# Editing a nanobody against Aquifex aeolicus phosphoglucose/phosphomannose isomerase

The most distinctive residue of this site was a phenylalanine on a strand whose backbone was available for pairing. It belonged to the target, the SIS domain of the bifunctional phosphoglucose/phosphomannose isomerase from Aquifex aeolicus. All structures and binding outcomes here were computed, and none was measured at the bench.

Target sequence: IAKDLTPYKGIVFCGMGGSGIIGSFASKWLEHRSFNKPTFVVKDYTLPPFVDRDYLVFCISYSGNTEETLSNFEEAIGRGIKPLCITSNGKLMERAKEEGCEIYEVPKGFQPRYSLGFMLSKVLNLLGVDKDEL

Starting nanobody: QVQLVETGGGLVQPGGSLRLSCTASGFTIGDYNMNWVRQAPGKGLEWLSLISGSGGDISYADSVKGRFTISRDNAKNTLYLQMNSLQPDDTAVYFCARTSSDSTTRRVFYKAHWGQGTQVTVSS

Numbering runs sequentially along each chain rather than following an antibody scheme.

In the starting model, binder CDR3 residues R107, F109 and K111 formed backbone hydrogen bonds with target T39 and V41, on either side of that phenylalanine, F40. Binder framework residues L45, F95 and W114 covered a patch formed by target F40, P48, P49 and F50. Each mutant was made from the best design so far, called the template, and compared with it.

## V108I

V108I gave a large loss of predicted affinity. Binder V108 had rested against S27 and E31 on a target helix, and the mutant could not be placed reliably. The extra carbon may have been awkward in this version of the loop, but there were no contacts to confirm it. The starting design remained the template.

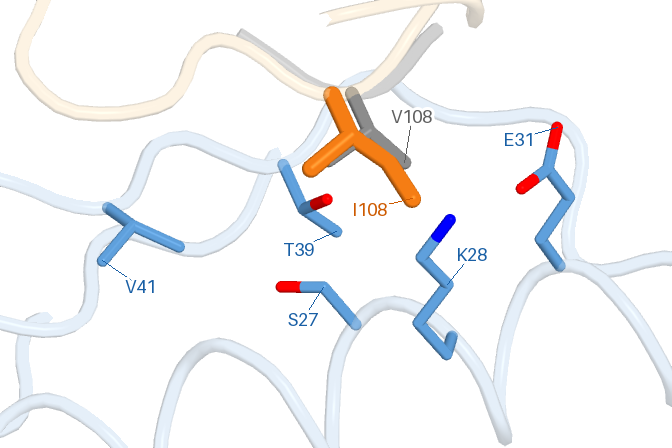
Binder edit V108I, with the old side chain in gray, the new one in orange and target S27, K28, E31, T39 and V41 in blue. Only one of the repeated predictions is pictured each time, with dashes for its possible hydrogen bonds; some don't hold up in repeat predictions, and the text doesn't count them.

## R107T

Where R107T was made, modelled affinity fell sharply. Besides pairing with the strand, binder R107 had hydrogen-bonded to the backbone of target F35 and leaned on N36. The mutant had no dependable bound structure. A short, beta-branched threonine may have covered this target loop poorly, and the edit was dropped.

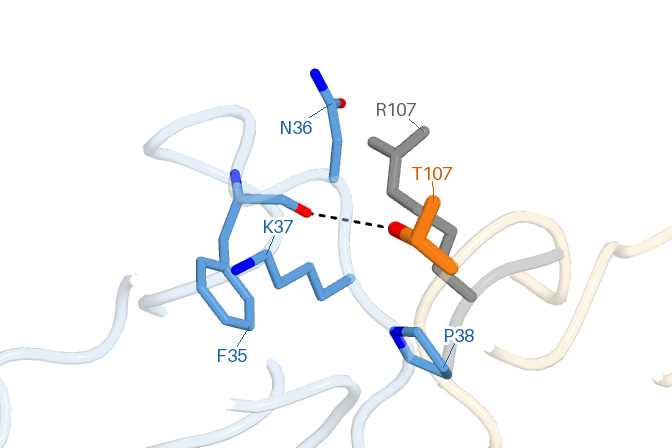
Binder edit R107T beside target F35, N36, K37 and P38.

## T105S and Y110E

With T105S and Y110E, computed affinity was far higher than the template's. Binder S105 kept threonine's hydrogen bond to target E31 but lost its packing there. Binder Y110 had lain against target V41 and K43, hydrogen-bonding to the lysine. E110 still touched V41, formed a salt bridge with K43 and added a hydrogen bond to target S24.

Charge pairing was a plausible source of the gain, although neither edit was tested alone. Both entered the template.

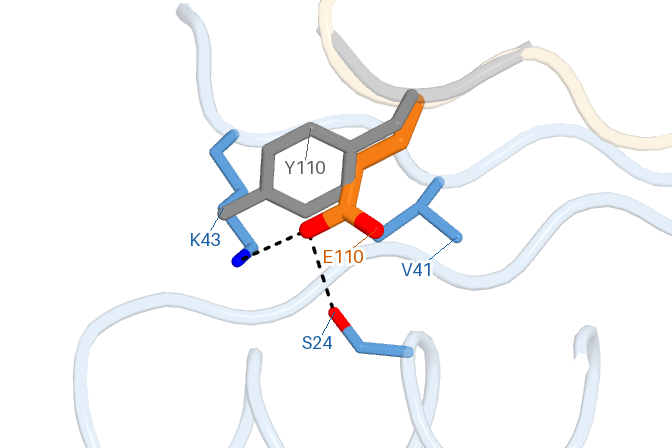
Binder edit Y110E with target S24, V41 and K43.

## V108H and E110S

The effect of V108H with E110S was strongly unfavorable for predicted binding. Binder H108 hydrogen-bonded to target S27 and T39 and pressed against E31 and T39. Binder S110 kept only the V41 contact, losing target S24 and K43.

The neighbors changed too. Binder S105 lost its bond to target E31, and binder R107 switched from the backbone of target F35 to that of N36. Binder K111 lost its backbone bond to target V41 and sat near the like charge of K43. Histidine's new bonds apparently could not offset these losses, and neither edit was kept.

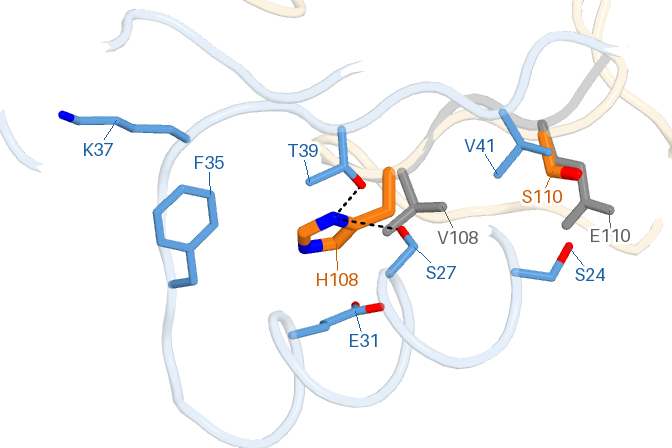
Binder edits V108H and E110S among target S24, S27, E31, F35, K37, T39 and V41.

## R107F and V108I

The mutant carrying R107F and V108I was predicted to bind about as tightly as the template. Binder F107 gave up the bond to target F35 but retained the N36 contact and backbone pairing with T39. Binder I108 reached target K28 as well as S27 and E31, while binder F109 picked up target P38.

Isoleucine's earlier cost therefore seemed to depend on context, since binder positions 105, 107 and 110 all differed now. The template stayed unchanged.

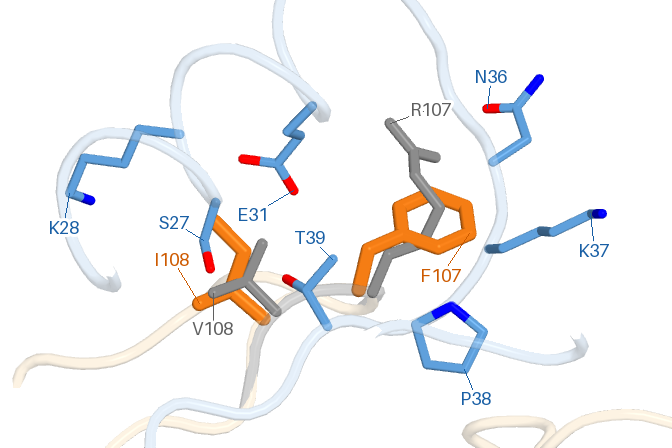
Binder edits R107F and V108I with target S27, K28, E31, N36, K37, P38 and T39.

## F109I

F109I brought a large loss of computed affinity. Binder F109 had occupied the middle of the paired segment, its backbone bonded to target T39 and V41 and its ring against F40. No trustworthy placement emerged for the mutant. Isoleucine is hydrophobic and suits strands, so the missing flat ring was a likely cause. Phenylalanine stayed.

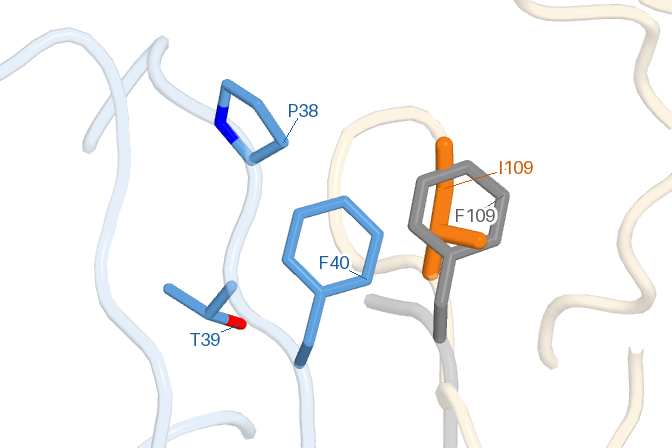
Binder edit F109I opposite target P38, T39 and F40.

## F109V

With F109V, expected affinity dropped steeply. Valine offered even less surface to replace the ring against target F40, and the bound arrangement was again uncertain. Both replacements were beta-branched, so the trouble could have been branching, smaller size or lost aromaticity. The edit was discarded.

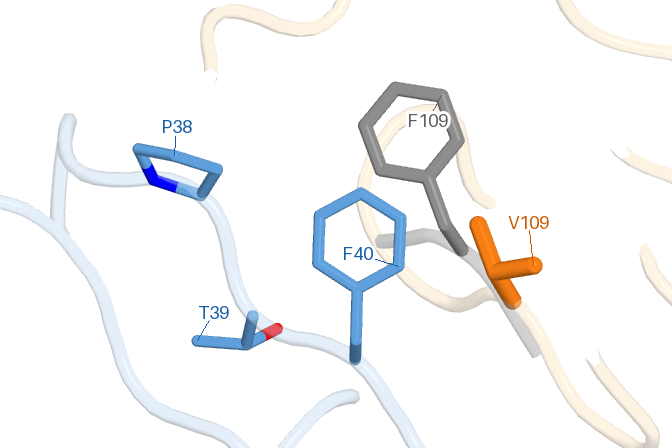
Binder edit F109V opposite target P38, T39 and F40.

## R107L

For R107L, predicted affinity was higher than the template's. Binder L107 lost arginine's hydrogen bond to target F35 while keeping the N36 contact and the backbone bond to T39. Those contacts alone did not explain the gain. Leucine may have covered the loop at a lower cost in desolvation and flexibility, or helped by removing a positive charge near target K37. It joined the template.

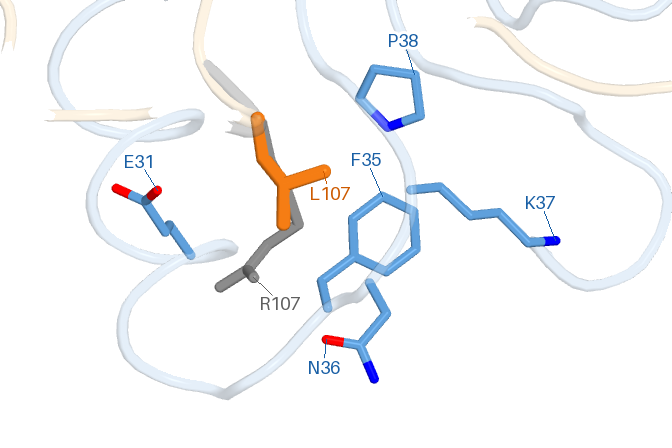
Binder edit R107L near target E31, F35, N36, K37 and P38.

## V108T

V108T was unfavorable for modelled binding. Threonine is nearly valine's shape, with a hydroxyl replacing a methyl. Binder T108 hydrogen-bonded to target E31 and T39 but gave up valine's packing against S27 and E31, and binder L107 lost touch with target N36. Nonpolar contact seemed worth more here than polar bonds that compete with water, so valine stayed.

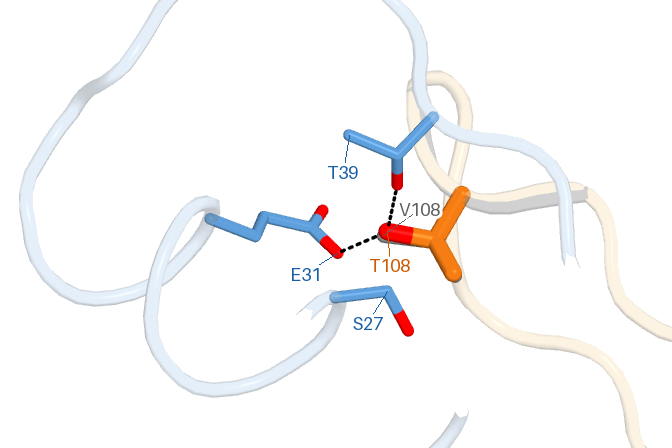
Binder edit V108T with target S27, E31 and T39.

## K111G

The K111G mutant was computed to bind more tightly than the template. Binder K111 had lain against target K43, placing like charges near each other. Glycine removed that side chain and preserved the backbone bond to target V41. Binder E110 also gained packing against target K43 and a salt bridge with K28. Relief of repulsion or crowding may have let the glutamate settle in, and G111 was carried forward.

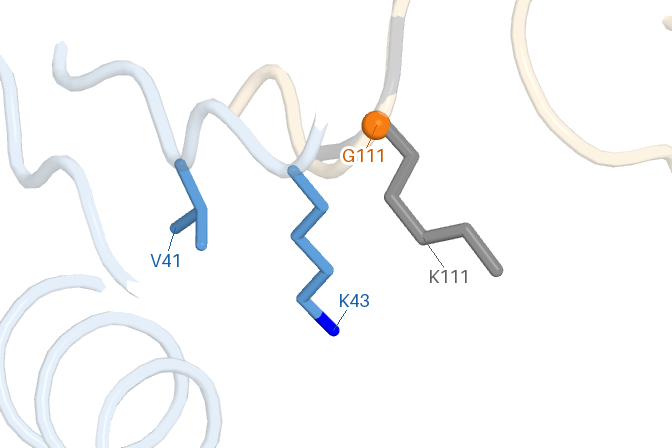
Binder edit K111G beside target V41 and K43.

## L107Y and H113Y

L107Y with H113Y produced a loss of predicted affinity. In this template, binder L107 fitted against target N36, K37 and P38, whereas Y107 kept the backbone pairing but missed P38, which binder F109 now touched. At the end of CDR3, H113 had only grazed target D44, and Y113 hydrogen-bonded to it.

Meanwhile, binder E110 lost its salt bridge with target K28. The losses may have outweighed the new contacts, and both edits were left behind.

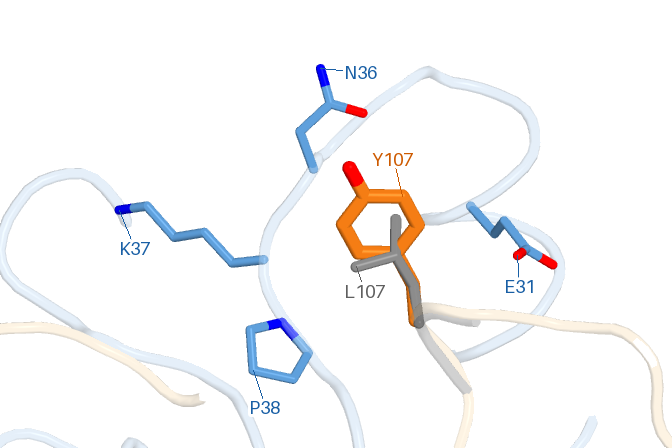
Binder edit L107Y with target E31, N36, K37 and P38.

## E110R

Where E110R was made, computed affinity declined. Binder R110 lay against target S24 and V41, but glutamate's hydrogen bond to S24 and salt bridges with K28 and K43 were gone. Putting a positive charge beside those lysines probably caused the loss, which supported the case for an acid here. The template kept E110.

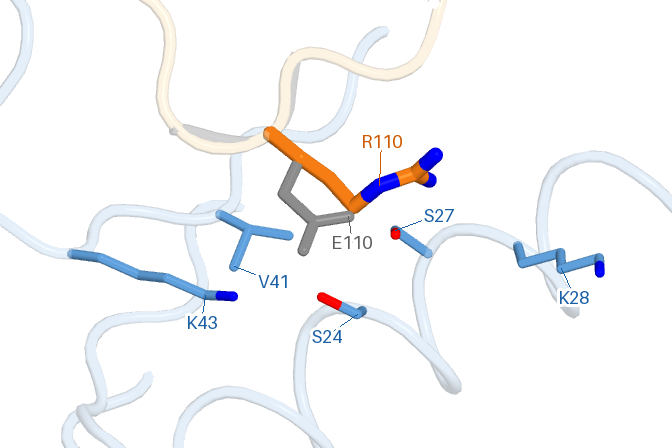
Binder edit E110R among target S24, S27, K28, V41 and K43.

## L107N

For L107N, expected affinity was lower than the template's. Binder N107 held the backbone bond to target T39 but lost leucine's contacts with N36, K37 and P38. Binder F109 gained target P38, while the bridge from binder E110 to target K28 disappeared. Asparagine is close to leucine in size, so polarity was the likelier problem. Leucine stayed.

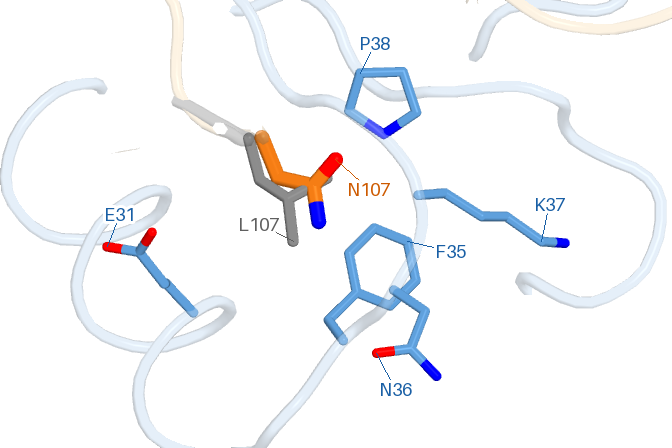
Binder edit L107N near target E31, F35, N36, K37 and P38.

## D102S and L107Y

D102S with L107Y was slightly unfavorable for predicted binding. CDR3 position 102 had no persistent target contact before or after. Target P38 again touched binder F109 instead of residue 107, and binder E110 again lost target K28. That repetition suggested tyrosine was responsible, though it was never tested alone.

New hydrogen bonds from the backbones of binder framework G42 and L45 to target K9 and Y55, respectively, may have softened the loss. Neither edit was kept.

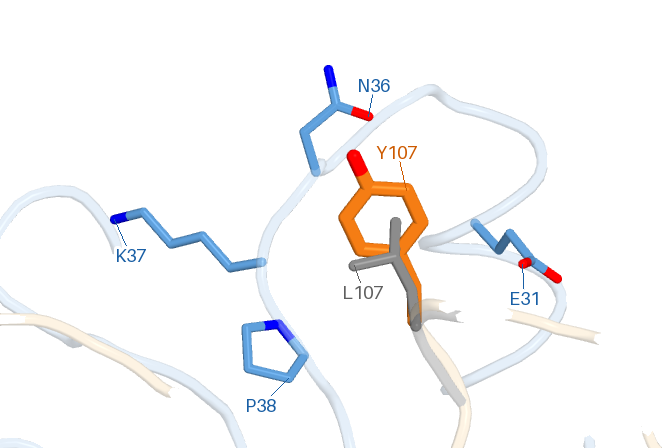
Binder edit L107Y beside target E31, N36, K37 and P38.

## The final design: T105S, R107L, Y110E and K111G

The best design overall carried these four CDR3 edits. Its predicted binding was far better than the starting nanobody's, and its interface was modelled with confidence.

Final sequence: QVQLVETGGGLVQPGGSLRLSCTASGFTIGDYNMNWVRQAPGKGLEWLSLISGSGGDISYADSVKGRFTISRDNAKNTLYLQMNSLQPDDTAVYFCARTSSDSTSRLVFEGAHWGQGTQVTVSS

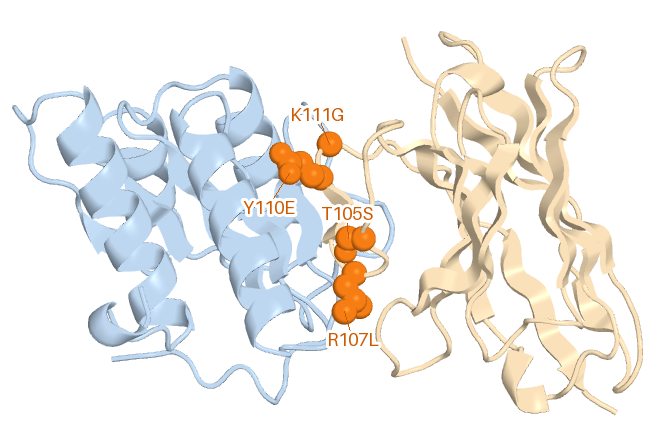
The whole final complex, with the target in pale blue, the binder in pale orange and the side chains changed from the start as orange spheres.

## What this target wanted from a binder

The predictions favored a CDR3 paired with target T39 and V41 through the backbones of binder positions 107, 109 and 111. Binder L45, F95 and W114 covered the hydrophobic patch around target F40 and F50, and binder Q39 bonded to target Y55, though these framework positions were never varied.

Among binder side chains, the models preferred leucine at 107 against the target's N36 to P38 loop, a compact nonpolar valine at 108 against the helix, and phenylalanine at 109 on target F40. They favored glutamate at 110 between target K28 and K43, with glycine rather than lysine at 111. Serine at 105 sufficed to bond with target E31.

The choices they disfavored were small polar residues at 107 (and possibly tyrosine), polar residues at 108, beta-branched aliphatics at 109, and positive charge at 110 or 111, next to the target's lysines.